Mutating a nanobody against an Erwinia heme-binding protein

The target was a heme-binding protein from Erwinia, possibly a single domain of it: MSGYNAVVSSQPEGWSDKTVASQIQPSRSFKLADALLLGQFVREHAAEFGVPVVFSMVDAQGTQRHFFSMDHAMLISHQLAYQKAWTAASLRMTTEKLGQQVQPDMELAGLQYTPGICCIGGGLPFWSGGQLLGAVGVSGGRVYQDIAIARFALAQFSRTRYPLEYSHHYKELACIQAQRG

The starting binder was a nanobody of 125 residues: DVQLVESGGGSVQAGGSLRLSCAASGKDLFFYEMGWFRQAPGKEREGVAAGRFVLGKTYYADSVKGRFTVSLDNAENTVYLQMNSLKPEDTALYYCAAVEYLPKISLNPKEYDYWGQGTQVTVSS

The predicted pose of the binder on its target:
Amino acid sequence: MSGYNAVVSSQPEGWSDKTVASQIQPSRSFKLADALLLGQFVREHAAEFGVPVVFSMVDAQGTQRHFFSMDHAMLISHQLAYQKAWTAASLRMTTEKLGQQVQPDMELAGLQYTPGICCIGGGLPFWSGGQLLGAVGVSGGRVYQDIAIARFALAQFSRTRYPLEYSHHYKELACIQAQRG
Amino acid sequence: DVQLVESGGGSVQAGGSLRLSCAASGKDLFFYEMGWFRQAPGKEREGVAAGRFVLGKTYYADSVKGRFTVSLDNAENTVYLQMNSLKPEDTALYYCAAVEYLPKISLNPKEYDYWGQGTQVTVSS
């Protein structure tokens, strides 16, 4: 009975508040249920704009985890939604930002001719704790509507499920790659 | 992360007009939900006007309807508050604020994430 008076309540050996534990978030897996919830938010916001869209979500490895086409969505949007999501995940950059970077005289101008790359806004990568979880692609409305639907769905997810980061750009990716050199 | 800077405040006689500006850097305000708020001495901050510009929707407090208009200039990335038929009761420090998402347009200051420093409006009788 008396031998249990000195309990070590601190974290395990090698785990500390200021170095390892506080600076490293547990790895997060974006589950199918999360992808379905994000898709539900996309449908709701597309309805608010009055536009039928196609939705695609790919994980960090580029594997499509969820996809749907709203009734009456345009045929081309089936391909574009996937391409937007895949492009955003692959480059860790919004397809809106990529569209700016592929203009004449820009460093990435040639990338727009690469098969499978989509440079049209509506593809957005997202992270949790600095880890890329995947990307969403929305196609079916005007480009600004596709972008807004995706942004609002991610923001709603972030407020209701768990926080997401979805504002990373090519410049941020290039900075990270340069630091590796 | 958006930084907001208000300008255009000043002193005006009752019945006059002022136009407040809220300029942003780094982020496209078109995709943000924007609000104008005010705080008079000894009172709580209150919502005045809000815009969800990507949907073309605006919302106003009853006390300013018909007198105030919120708008966005995309090219300048600047939100305006046009204030007409000003009354002494409109005297306050005016703030612009932004948030990436709300379930619906709101004049509740607690719903907004980013804030400017404010610009003073004084309406004399």

Residues are numbered sequentially along each chain, with no antibody scheme. The site on the target comprised the helical residues H45, E48, F49, Y144, A148, R151, F152, A155, Q156 and R159, together with Y166, H168, H169 and Y170 in a loop. All structures and binding effects here came from computation, and none was measured. Each step made a mutation in the parent sequence, meaning the best design up to that point.

Step 1 was L55I, and predicted binding was worse than that of the parent sequence. L55, in CDR2, had rested against the target's E48 and F49, whereas isoleucine reached only F49. The salt bridge from the binder's E111 to the target's R159 also disappeared. Isoleucine branches closer to the backbone than leucine, so shape probably mattered even at equal size.

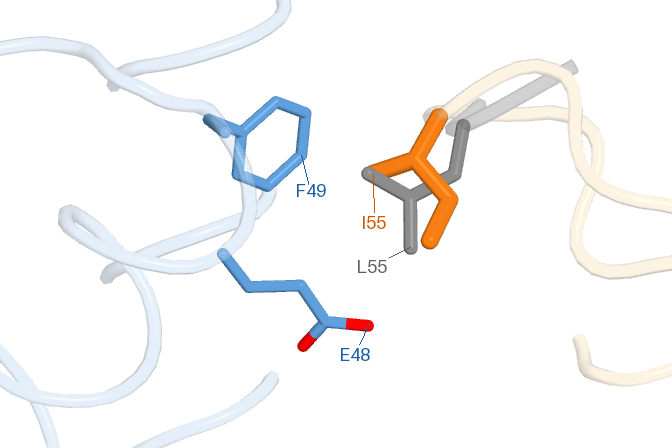
L55I beside the target's E48 and F49, with the old side chain gray, the new one orange and target residues blue. The close-ups each come from a single predicted structure, whose polar contacts are dashed; some don't hold up in repeat predictions, and the text doesn't count them.

Step 2, F31D, brought much poorer predicted binding. In CDR1, F31 had lain against the target's Y144, I147, A148 and R151; with aspartate, the complex could not be modelled reliably. A small charged group was presumably a poor substitute for a ring on this largely nonpolar patch, even with an arginine nearby.

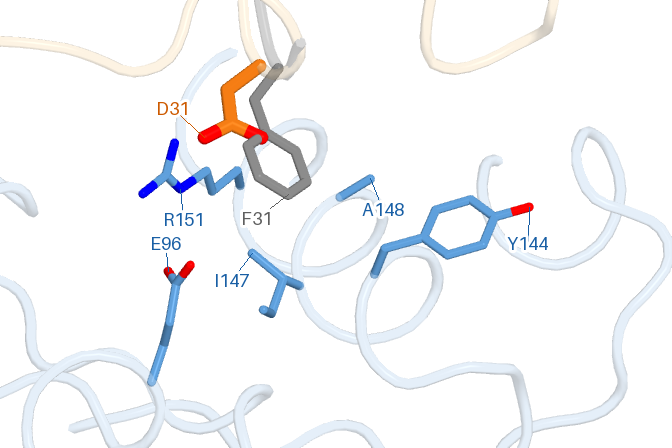
F31D laid onto the parent's pose, with the target's Y144, I147, A148 and R151.

In step 3, V54F sharply lowered predicted affinity relative to the parent sequence. V54 of CDR2 had nestled among the target's F49, Y144, A148 and F152, and the mutant had no dependable binding geometry. Phenylalanine suited these neighbours chemically, so the likely problem was a lack of room.

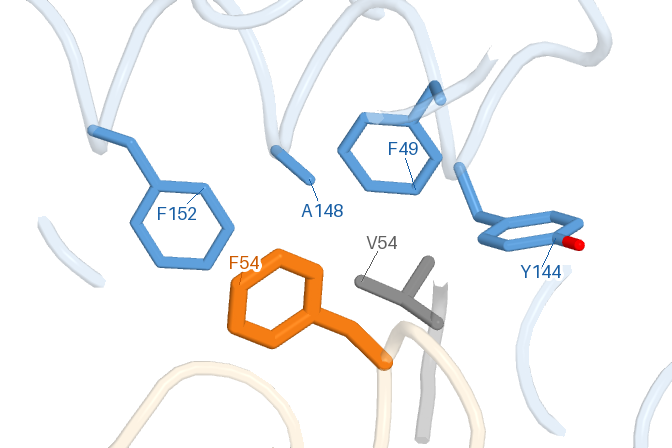
V54F with the target's F49, Y144, A148 and F152.

After step 4, F31Y, computed binding was far worse than the parent's. Tyrosine kept the ring that had met the target's Y144, I147, A148 and R151, yet its placement was uncertain. The added hydroxyl may have crowded the patch or lacked a hydrogen-bond partner. Like aspartate, it put polar oxygen where there had been only hydrocarbon.

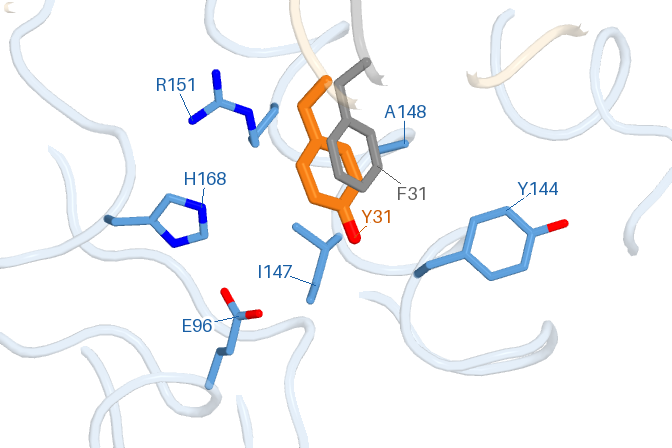
F31Y with nearby target residues, including Y144, I147, A148 and R151.

For step 5, V99W, the prediction was much poorer binding. V99 in CDR3 had no lasting contact with the target, so lost contacts could not explain why the mutant failed to settle into a convincing complex. The bulky indole may have disturbed the loop itself.

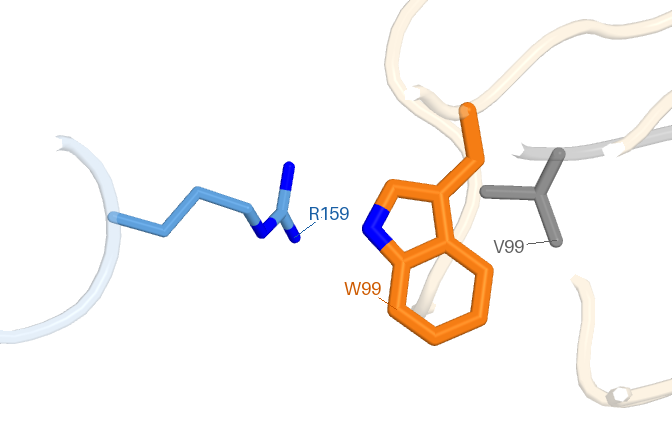
V99W with the target's R159.

Step 6 tried V99D, which took predicted affinity far below the parent's. Again there was no direct contact to lose, and no trustworthy model resulted. Since both a large aromatic and a small acid fared badly, valine may have supported the conformation of CDR3.

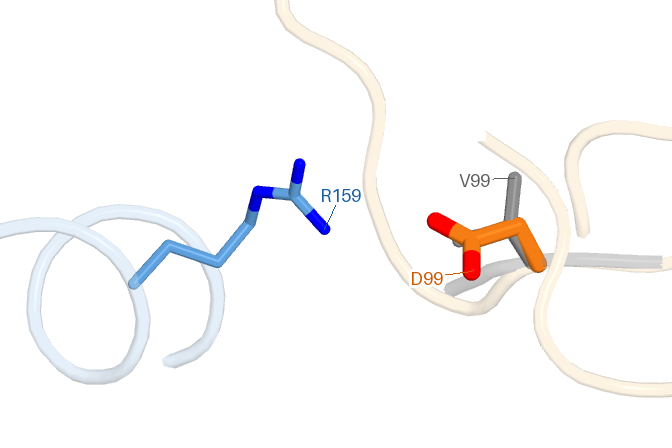
V99D laid onto the parent's pose, with the target's R159.

With E100M in step 7, modelled binding was far weaker than that of the parent sequence. E100 in CDR3 had leaned on the target's Y166 and formed a hydrogen bond with it. Methionine has a similar reach but no carboxylate, and loss of that polar group may explain why no reliable arrangement emerged.

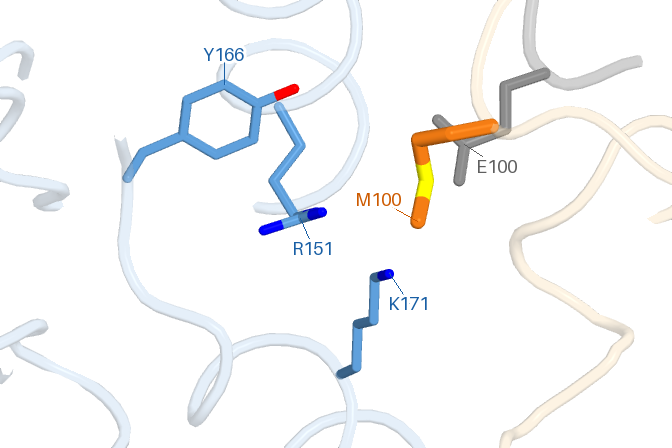
E100M with the target's R151, Y166 and K171.

Step 8, Y101Q, gave much poorer computed binding. Y101 in CDR3 had spread across the target's H45, F152, A155, Q156 and R159, while the glutamine mutant could not be placed with confidence. Glutamine can form hydrogen bonds, but probably could not replace the broad face of the ring.

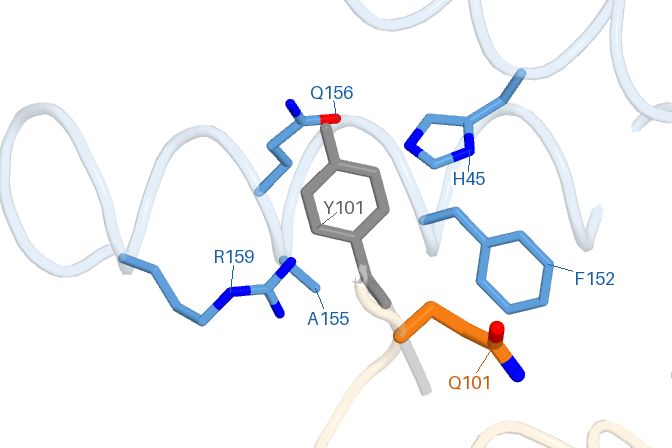
Y101Q with the target's H45, F152, A155, Q156 and R159.

In step 9, L55T greatly lowered expected affinity from the parent's level. Leucine's contacts with the target's E48 and F49 gave way to an uncertain pose. Threonine branches early, like isoleucine, and is also smaller and more polar. The two results suggested that this position needed leucine's reach and nonpolar tip.

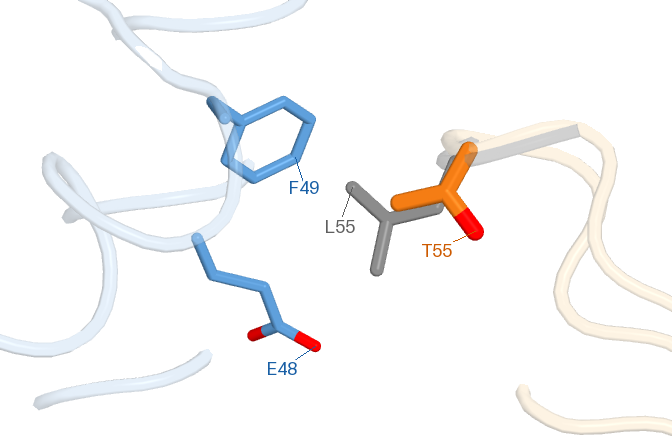
L55T laid onto the parent's pose, with the target's E48 and F49.

Binding after step 10, F30Y, was predicted to be far worse than the parent's. F30 in CDR1 had touched the target's Y144, and the mutant yielded no credible complex. That modest contact did not readily explain so large an effect, although a hydroxyl had also been costly at position 31.

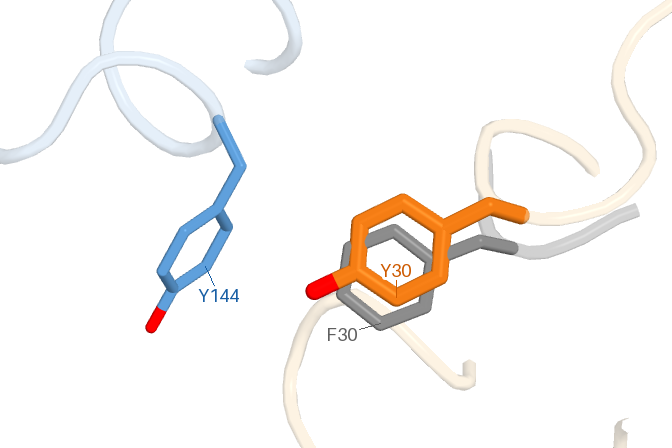
F30Y with the target's Y144.

The result of step 11, Y101I, was much poorer predicted binding. Tyrosine's contacts with the target's H45, F152, A155, Q156 and R159 were replaced by no well-defined interface. Neither polar glutamine nor nonpolar isoleucine could stand in, which pointed to the size and flatness of the ring.

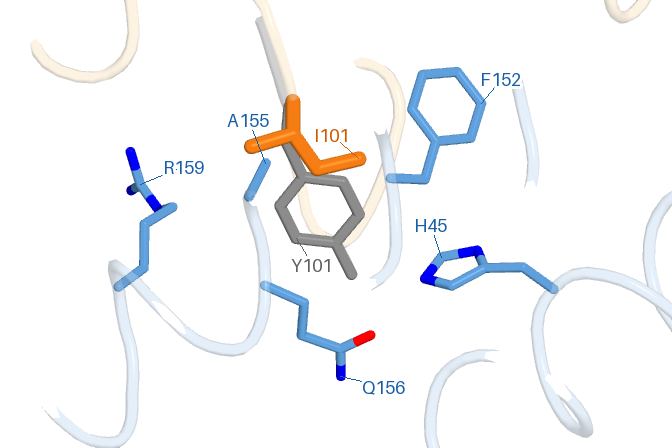
Y101I laid onto the parent's pose, with the target's H45, F152, A155, Q156 and R159.

In step 12, S106P raised predicted affinity above that of the parent sequence. Neither serine nor proline at this CDR3 position held on to the target, but the binder shifted. Its F30 left the target's Y144 for R180, its F31 gave up I147 and R151 and gained L173, and its N74 met Q177. Proline restricts the backbone and may have steadied the loop in a useful shape, though the contacts did not establish this. The mutant became the parent sequence.

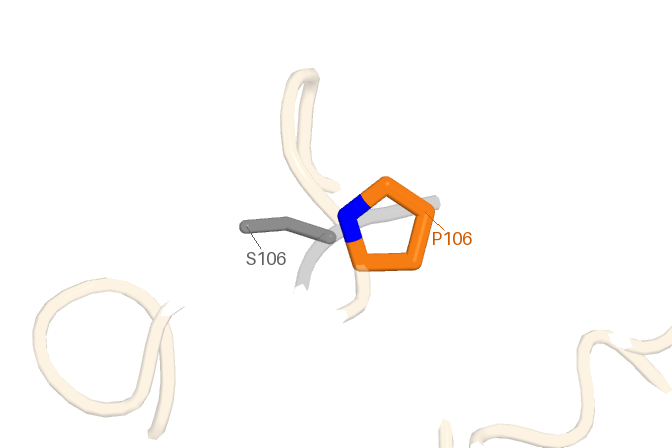
S106P, with the old binder laid onto the new pose and no target residue close enough to draw.

After step 13, E111K, computed binding was better than that of the new parent. By then, E111 in CDR3 had been meeting the target's R159 through a backbone hydrogen bond instead of the original salt bridge. Lysine put a positive charge near that arginine, which would ordinarily be unfavourable, so the local contact did not explain the gain. Elsewhere, the binder's E100 regained its hydrogen bond to the target's Y166, while the recent contacts of F30, F31 and N74 with the target's R180, L173 and Q177 vanished. The benefit may have come from this resettling. S106P+E111K was carried forward.

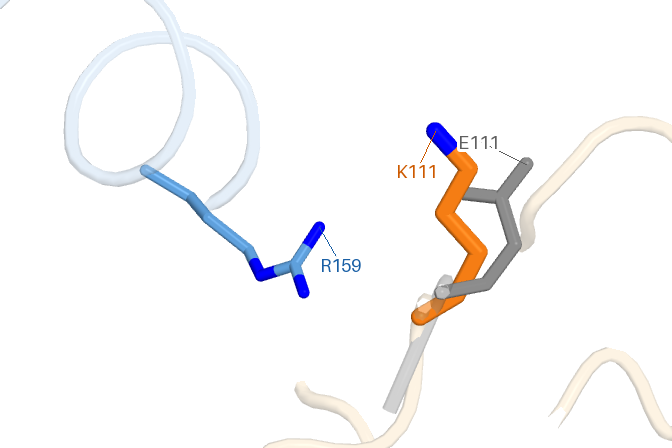
E111K with the target's R159.

Step 14, P103T, left predicted binding essentially unaffected. Neither residue at this CDR3 position engaged the target steadily. The binder shifted, bringing its F30 against the target's I176 and R180 and its F31 against I176, but these contacts apparently brought no net benefit. The parent sequence was retained.

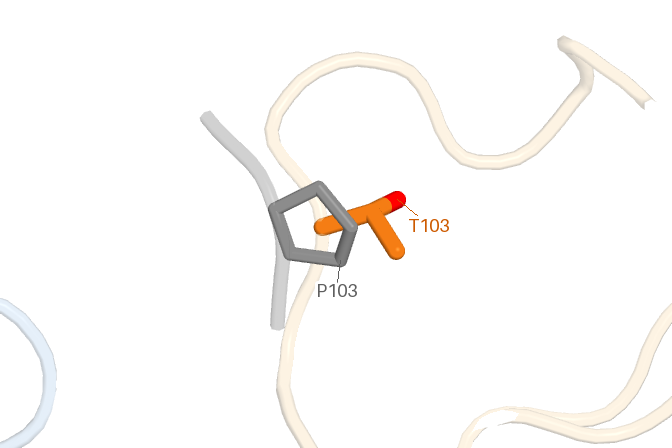
P103T, with no target residue close enough to draw.

In step 15, I105P kept expected affinity near the parent's level. This CDR3 position had no persistent target contact before or after. The binder's D28 gained a salt bridge to the target's R151, and its F30 reached L173 and I176. Extra contacts again brought no clear advantage, nor did a proline right beside P106, and the mutation was not kept.

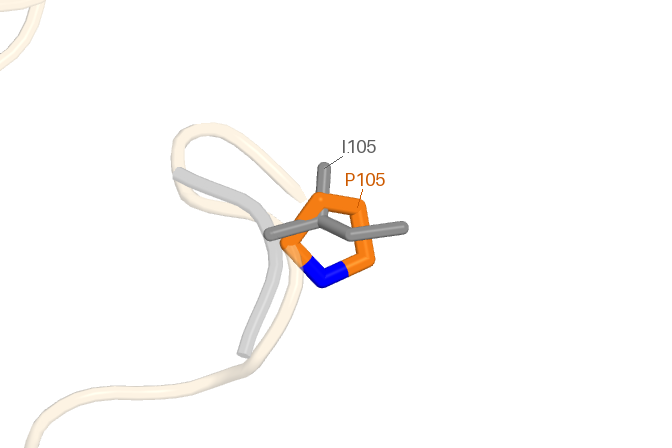
I105P, with no target residue close enough to draw.

With F31V in step 16, predicted binding was far worse than the parent's. F31 had been lying against the target's A148, R151 and Y170. Valine touched only L173, and a new contact between the binder's F30 and the target's Q177 did not compensate. Taken with aspartate and tyrosine, this suggested that position 31 needed a side chain both large and wholly nonpolar.

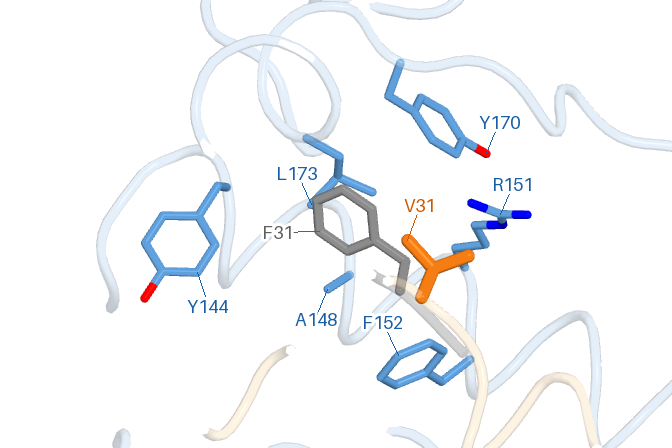
F31V with nearby target residues, including A148, R151, Y170 and L173.

The best design overall was S106P+E111K, which had a confidently modelled interface and far better predicted binding than the start: DVQLVESGGGSVQAGGSLRLSCAASGKDLFFYEMGWFRQAPGKEREGVAAGRFVLGKTYYADSVKGRFTVSLDNAENTVYLQMNSLKPEDTALYYCAAVEYLPKIPLNPKKYDYWGQGTQVTVSS

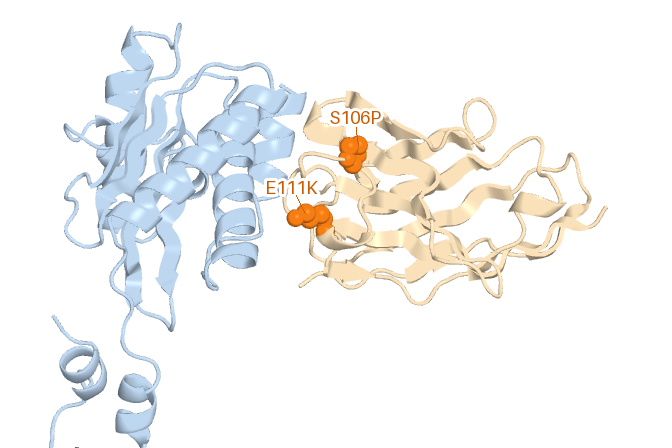
The final complex, with the target pale blue, the binder pale orange and the mutated side chains as orange spheres.

For this target, the predictions favoured a closely fitted nonpolar core. The binder's position 31 called for phenylalanine against the target's A148, R151 and Y170. Position 54 suited a compact valine among the target's F49, Y144 and F152, and position 55 a leucine reaching E48 and F49. Position 101 favoured tyrosine's broad ring across the target's H45, F152, A155, Q156 and R159, with the binder's L102 alongside.

Polar contacts surrounded this core, and the predictions supported keeping glutamate at position 100 for the target's Y166. The final model also had salt bridges from the binder's R52 to the target's E48 and from the binder's D113 to the target's R159, plus hydrogen bonds from Y32 to the target's R151 and from Y101 and the K110 backbone to R159. R52, D113, Y32 and K110 were never mutated, so their importance was untested.

The predictions argued against hydroxyls on F30 or F31, smaller residues at 31 or 101, a bulky ring at 54, early branching at 55, and tryptophan or aspartate in place of V99. They favoured leaving the core intact and adjusting CDR3 around it, with proline at 106 and, on that background, lysine at 111.